Q: The target is an HTH tetR-type domain-containing protein from Vibrio: MARISAVEKERKKRIYDAVIFNIFINEGWEYITYERLSTELDVRKSTLQGYYPTRAHFSTALQDKVLPLMIEKLNFANKDAFIDSWQQALMEKRFLMVIRMFIGSALSPETSNGTRQSLNHLQREMQRTMSQEEADSAIRAVMGDSMVFIINQ

The starting antibody Fv, numbered sequentially along each chain, is: VH: QVQLQESGPGLVKPSQTLSLSCTVSGGSLTSNGDPWSWIRQYPGKGLEWIGYIFVDGVTDYNPSLKSRITISQHTSENQFSLKLNSVTVADTAVYYCARSVLLPRGRGGLDIWGQGTMVTVSS VL: QSVLTQPPSASGSPGQSVTISCTGTSSDVRRSNRISWYQHHPGKAPKLIISEVSKRPSGVPDRFSGSKSGNTASLTVSGLQAEDEAEYYCSSRLRFANYVFGGGTKLTVL

Modelled complex:
Amino acid sequence: MARISAVEKERKKRIYDAVIFNIFINEGWEYITYERLSTELDVRKSTLQGYYPTRAHFSTALQDKVLPLMIEKLNFANKDAFIDSWQQALMEKRFLMVIRMFIGSALSPETSNGTRQSLNHLQREMQRTMSQEEADSAIRAVMGDSMVFIINQ
Amino acid sequence: QVQLQESGPGLVKPSQTLSLSCTVSGGSLTSNGDPWSWIRQYPGKGLEWIGYIFVDGVTDYNPSLKSRITISQHTSENQFSLKLNSVTVADTAVYYCARSVLLPRGRGGLDIWGQGTMVTVSS
Amino acid sequence: QSVLTQPPSASGSPGQSVTISCTGTSSDVRRSNRISWYQHHPGKAPKLIISEVSKRPSGVPDRFSGSKSGNTASLTVSGLQAEDEAEYYCSSRLRFANYVFGGGTKLTVL
């Protein structure tokens, strides 16, 4: 029976989003769980499910904060520059964490809207300097590169 | 190495607003997602946590001071600030800024502190 | 509403061990693994020396140790050295980044 105002609900969501971001950037996507958040925030898991109905919804807390950091590591001059910069960026811990989150969201039974929007944004940036066919080919290449890199970790 | 430095006036008159800044160097205020705190030490008393600022300007404050405190971030200058309204001589203290270390590695602590700045409230 | 109580002073001779207590007013200390200790030399920044009850950050000598029993956390400084003369504060993290501090203990090395 804890009915709260729309303003207070939004304030709590900002706090929860911020804690999710903190866990992500310091530890990684795998450590963002209902149990972890319940412990850190001293709230019930059922309360958190009211804000994040599934684990994939946690990515909505990260969308606007992590994508710019990923894009700044990449060279959009042409297809080869993009692929080379992605391969170099995989060696950076935080870039790899973002890639692991992206892949994890893609593998869930219900891919989040934030994950689709992030891919669409990346494709639009690439198509400023390369054709759609080149961008599609580059994305397939770097996703393959990412999976091989992760497996060999 | 991350370092913190407090700055602001050393003397403030009663009823005025105390304003302090903390500059983060050797690291980023926002990219690690860490909370950043203000703490003070009143002469003859121990340390008192004032409040924190966190990602996207999310704040929380010590209830005893909440009505008088504003903590803000100034991301372009890599700084965060404290404003304490309506000061009295009881607000005379050394003011510190500090970073929190969060789980899972040694969390529950303030791992990096500034050197502190003495603020005297006096007419 | 948590209050952490420390003795105002403690002392020991070089080479001895000294234990500083930190007792909560309710079950705060008993329930929490988020107890930390700070060393503060006048004129310098406070230094985190113990986190999570008993963990030493890198660079802290192993003669500093922490423990907890019931509603009391303890900092033990063994093999006392003159440089250990300082103020020592315990702290508890109540929830995400909200802290309370003890009143501090002035350690004198005789």

A: Every structure and outcome here comes from computation, so the verdicts reflect predicted interfaces and not measured affinities.

Q: What happens with alanine in place of heavy Ser31 and lysine in place of light Arg34?

A: The design ranks about the same, so the starting sequence remains the baseline. Heavy Ser31 makes a backbone hydrogen bond to target Arg94, which alanine only grazes. Light Lys34 bonds to the backbone of target Thr39, where arginine makes only glancing contact. The loss and gain may cancel.

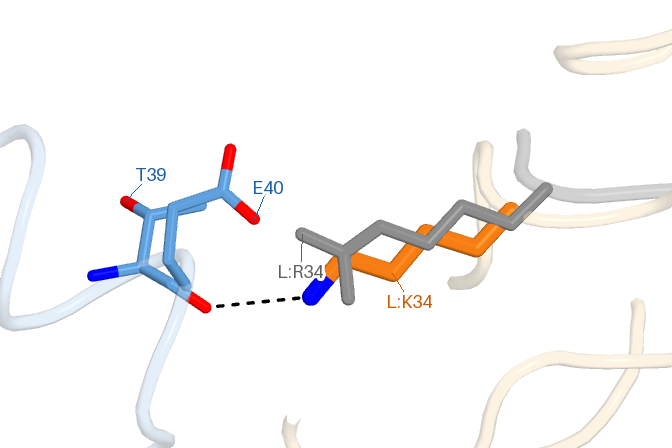
Lysine in place of light Arg34 near target Thr39 and Glu40, with the old side chain gray, the new one orange and target residues blue. These views use one predicted model apiece and draw its polar contacts as dashes; the description keeps to bonds found in a majority of the models.

Q: And alanine in place of heavy Gly33?

A: Predicted affinity is higher, making this the baseline. Glycine, in CDR-H1, offers a backbone hydrogen bond to target Asn22, whereas alanine packs against target Phe21 and Asn22. Its methyl group probably fills a small gap on that helix, outweighing the bonds heavy Asn32 loses to target Asn26 and Arg94.

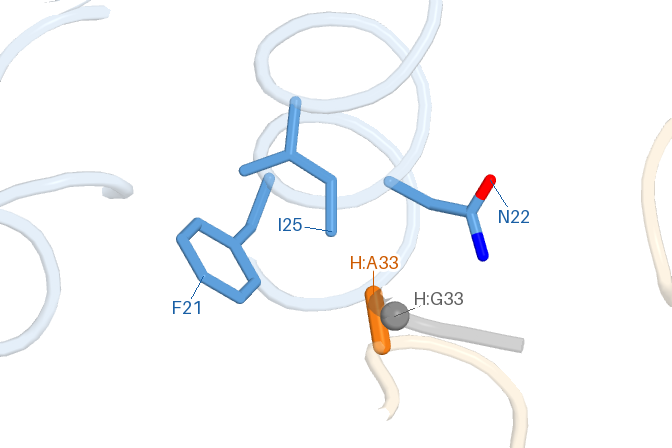
Alanine in place of heavy Gly33, with target Phe21, Asn22 and Ile25.

Q: What about leucine in place of heavy Phe54, asparagine in place of heavy Leu102 and arginine in place of heavy Leu103?

A: This design is predicted to bind better, and all three replacements enter the baseline. Heavy Leu54 rests on target Ala18 as phenylalanine does, and heavy 102 goes from no steady contact to faint ones. Heavy 103 trades packing on target Val19, Asn22, Ile23 and Glu40 for packing and a hydrogen bond at target Asn26, whose amide suits arginine's donor groups. The pose also shifts, and no replacement can be credited alone.

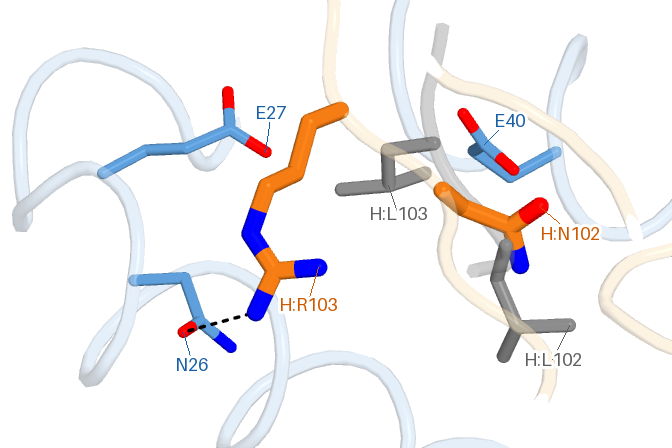
Arginine in place of heavy Leu103 and asparagine in place of heavy Leu102 near target Asn26, Glu27 and Glu40, with the old binder laid onto the new pose.

Q: How does aspartate in place of heavy Leu54 fare?

A: It ranks far lower and is dropped. Leucine, in CDR-H2, covers target Ala18, but with aspartate the complex has no reliable placement. Burying a charge against a methyl group likely costs hydration and returns nothing.

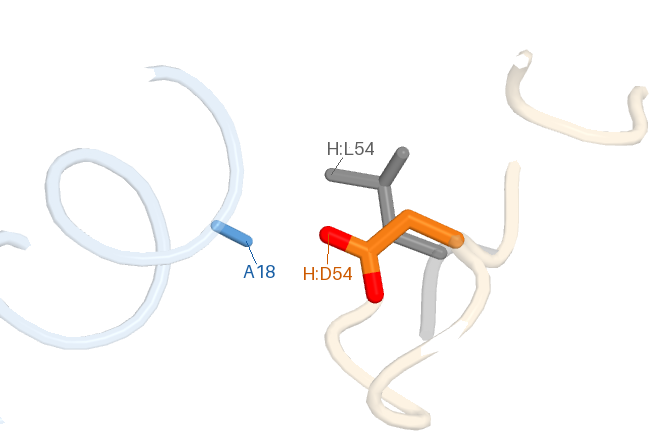
Aspartate in place of heavy Leu54 beside target Ala18, laid onto the earlier design's pose.

Q: Suppose tyrosine goes in place of both heavy Ala33 and heavy Pro35?

A: The calculation strongly disfavors the pair, and the baseline stands. Heavy Ala33 fits against target Phe21 and Asn22, and heavy Pro35 brushes the same asparagine. No trustworthy pose emerges with the tyrosines. Their rings may crowd the helix, or losing proline may reshape the loop.

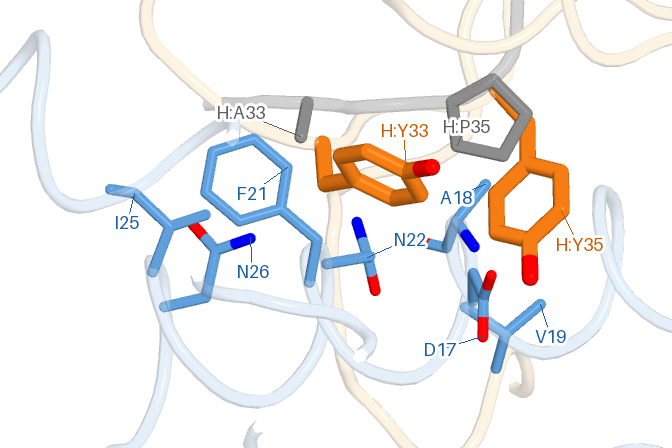
Tyrosine in place of heavy Ala33 and Pro35, laid onto the earlier design's pose, near target Ala18, Phe21, Asn22 and Asn26.

Q: What does proline in place of light Arg93 do?

A: Predicted affinity is essentially unchanged, and arginine stays. Its salt bridge to target Glu40 disappears, and proline finds no lasting partner. Meanwhile heavy Arg107 pairs with target Glu27 and heavy Asn102 bonds to target Asn22, which may compensate.

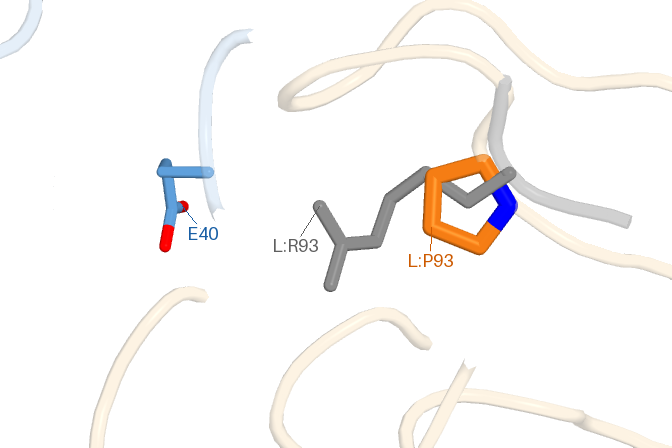
Proline in place of light Arg93, with target Glu40.

Q: And aspartate in place of heavy Asn32, with methionine in place of heavy Asp60?

A: The modelled interaction gets much weaker, so neither is kept. In the baseline, heavy Asn32 hydrogen-bonds to target Asn26 and Arg94, while heavy Asp60 forms a salt bridge with target Arg11 and lies on target Ile15. The new design cannot be placed with confidence. Methionine cannot pair with a charge, and aspartate lacks asparagine's side-chain donor, so either could be responsible.

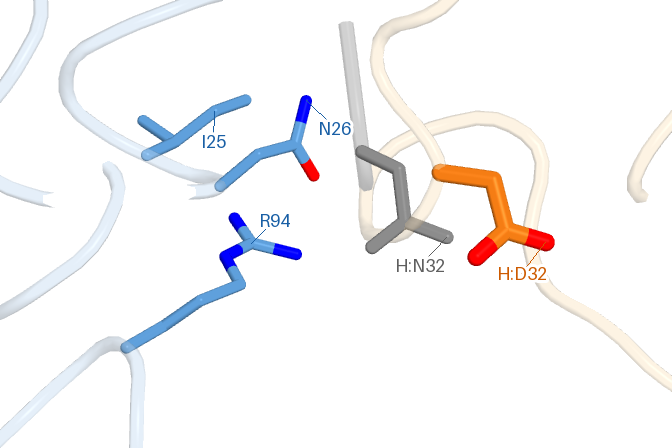
Aspartate in place of heavy Asn32, with target Ile25, Asn26 and Arg94.

Q: What of valine in place of heavy Ser31, serine in place of heavy Pro104 and methionine in place of light Phe96?

A: The design ranks lower and is set aside. Heavy Val31 keeps the backbone bond to target Arg94, but heavy Ser104 gives up proline's packing on target Glu27. Light Met96 loses both phenylalanine's packing on target Val19 and Asn22 and its backbone bond with target Glu40. A flexible chain may settle there less readily than a flat ring, though the losses cannot be separated.

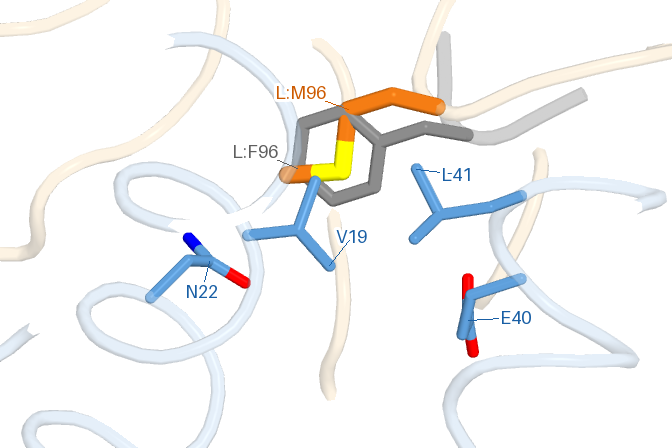
Methionine in place of light Phe96, with target Val19, Asn22, Glu40 and Leu41.

Q: How about glycine in place of heavy Arg105, asparagine in place of light Arg95 and tyrosine in place of light Phe96?

A: The calculation favors this set, which becomes the baseline. Heavy 105 has no steady contact before or after. Light 95 largely releases target Leu41, and light Tyr96 now packs on it along with target Val19, giving up the contacts with target Asn22 and Glu40. An aromatic ring plausibly suits that nonpolar pair, but heavy Asn32 and Asp34 also gain bonds to target Asn22, so the cause is uncertain.

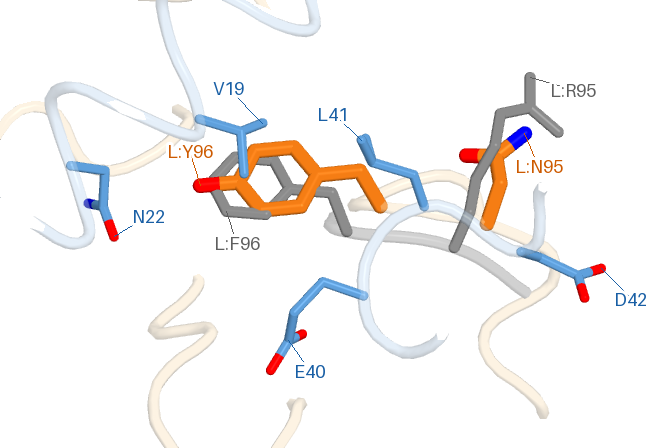
Tyrosine in place of light Phe96 and asparagine in place of light Arg95, with target Val19, Asn22, Glu40, Leu41 and Asp42.

Q: What follows from leucine in place of heavy Asn102 and phenylalanine in place of heavy Pro104?

A: It is predicted to bind worse, leaving the baseline as it is. Heavy Leu102 packs on target Ile23 and Glu40, where asparagine hardly engages. Heavy Phe104 exchanges proline's packing on target Arg36 for packing on target Tyr31 and a backbone bond to target Glu27. These gains do not explain the decline, though light Tyr96 losing target Leu41 may contribute.

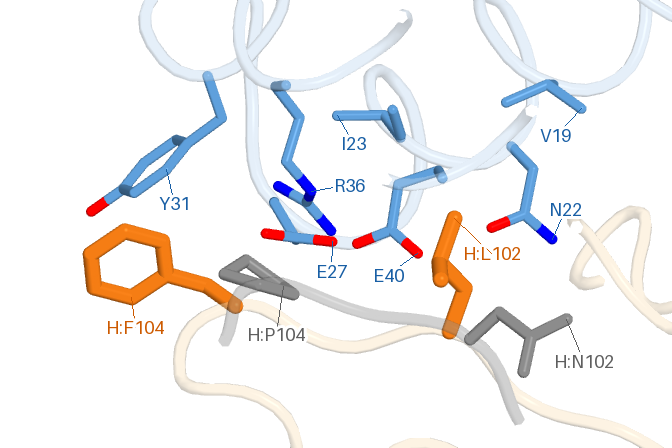
Leucine in place of heavy Asn102 and phenylalanine in place of heavy Pro104, with target Ile23, Glu27, Tyr31, Arg36 and Glu40.

Q: And arginine in place of heavy Asp34, with leucine in place of heavy Tyr52?

A: Predicted affinity is far lower, and both are discarded. Heavy Asp34 hydrogen-bonds to target Asn22, while heavy Tyr52 only skims target Ile15. The altered Fv has no dependable pose. Swapping a short acceptor for a long, positive donor could spoil the fit, but the tyrosine may also support the binder's loops.

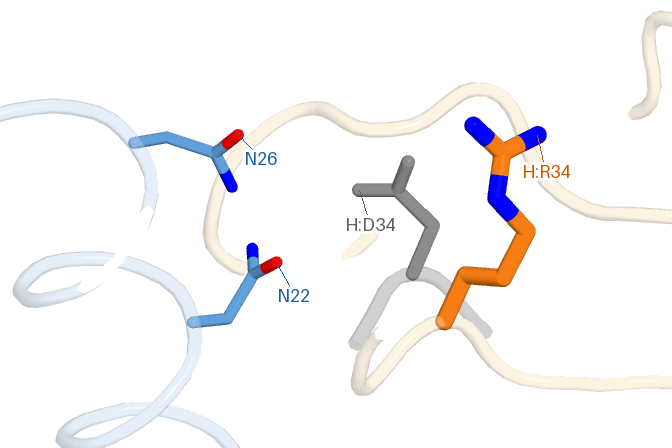
Arginine in place of heavy Asp34, with target Asn22 and Asn26.

Q: What about tyrosine in place of heavy Val58?

A: It ranks far lower, so valine stays. Valine nestles against target Arg14 and Ile15, whereas tyrosine leaves the docking unresolved. The ring is probably too large for a spot so close to the helix.

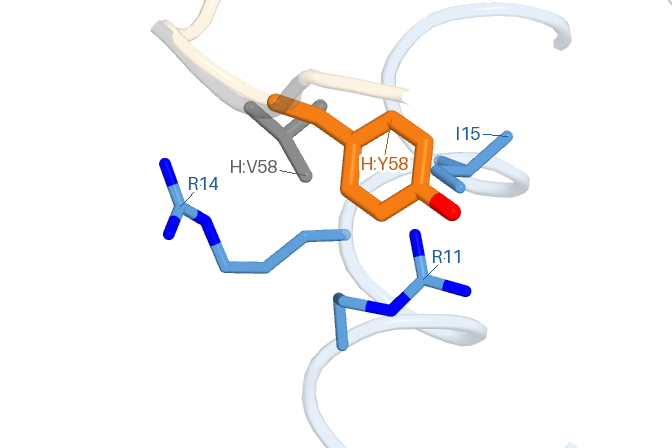
Tyrosine in place of heavy Val58, laid onto the earlier design's pose, with target Arg11, Arg14 and Ile15.

Q: How do lysine in place of heavy Asp56 and arginine in place of light Asn98 turn out?

A: The modelled interaction gets stronger, and both join the baseline. Heavy 56 abandons a salt bridge and backbone bond with target Arg14 to pack on target Lys65. Light 98, previously without a steady partner, now sits near target Arg11. Both bring like charges together, so charge pairing does not explain the result. New contacts elsewhere might: heavy Val58 packs on target Ala18, heavy Asp60 packs on target Ile15, and light Asn95 makes a backbone bond to target Asp42.

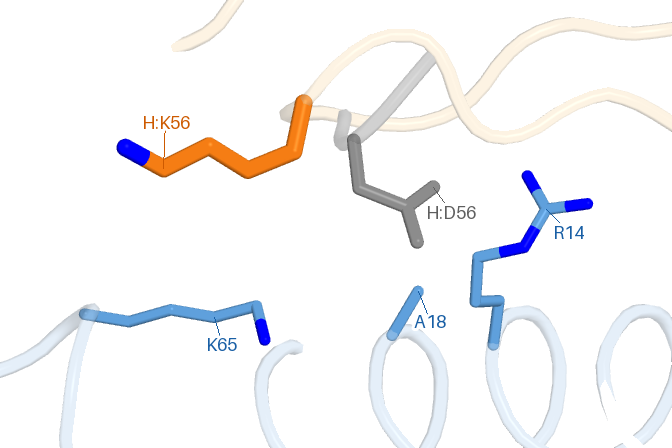
Lysine in place of heavy Asp56, with target Arg14, Ala18 and Lys65.

Q: And lysine in place of heavy Leu54?

A: This is heavily disfavored by the calculation and is not adopted. Leucine's packing on target Ala18 gives way to a complex with no credible pose. Since aspartate does likewise while phenylalanine and leucine both fit, the site seems to need a nonpolar side chain.

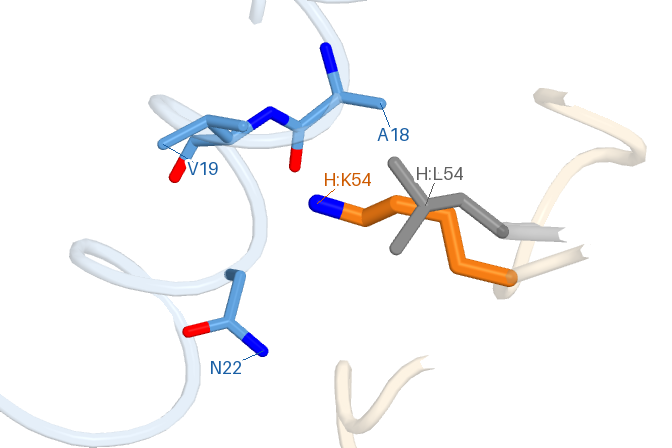
Lysine in place of heavy Leu54, laid onto the earlier design's pose, with target Ala18, Val19 and Asn22.

Q: Which design is best overall?

A: The one carrying heavy Ala33, Leu54, Lys56, Asn102, Arg103 and Gly105 with light Asn95, Tyr96 and Arg98. It ranks far higher than the start, and its predicted interface is confident.

Its sequence is: VH: QVQLQESGPGLVKPSQTLSLSCTVSGGSLTSNADPWSWIRQYPGKGLEWIGYILVKGVTDYNPSLKSRITISQHTSENQFSLKLNSVTVADTAVYYCARSVNRPGGRGGLDIWGQGTMVTVSS VL: QSVLTQPPSASGSPGQSVTISCTGTSSDVRRSNRISWYQHHPGKAPKLIISEVSKRPSGVPDRFSGSKSGNTASLTVSGLQAEDEAEYYCSSRLNYARYVFGGGTKLTVL

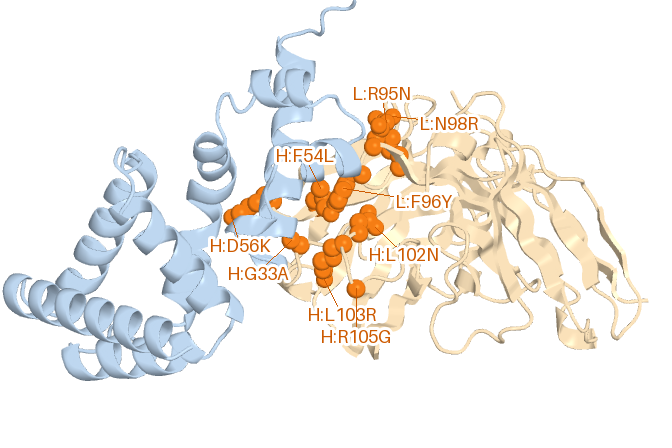
The whole final complex, with the target pale blue, the binder pale orange and side chains that differ from the start as orange spheres.

Q: What does this target want from a binder?

A: The predictions favor close nonpolar packing along the target helix spanning Arg14 to Asn26: alanine at heavy 33 against Phe21 and Asn22, leucine at heavy 54 on Ala18, and compact valine at heavy 58 by Arg14 and Ile15. The favored designs also keep an aromatic ring at light 96 over target Val19.

Polar partners surround that packing, though their individual worth is less certain. Heavy Asn32, Asp34 and Arg103 hydrogen-bond to target Asn22 or Asn26, and heavy Asp60 pairs with target Arg11. The bridge from light Arg93 to target Glu40 appears dispensable.

The clearest things to avoid are either charge at heavy 54 and a bulky ring at heavy 58. With the blame shared among replacements, the predictions also argue against enlarging heavy 33 and 35 to tyrosine, disturbing heavy Asn32, Asp34 or Asp60, and giving up heavy Pro104.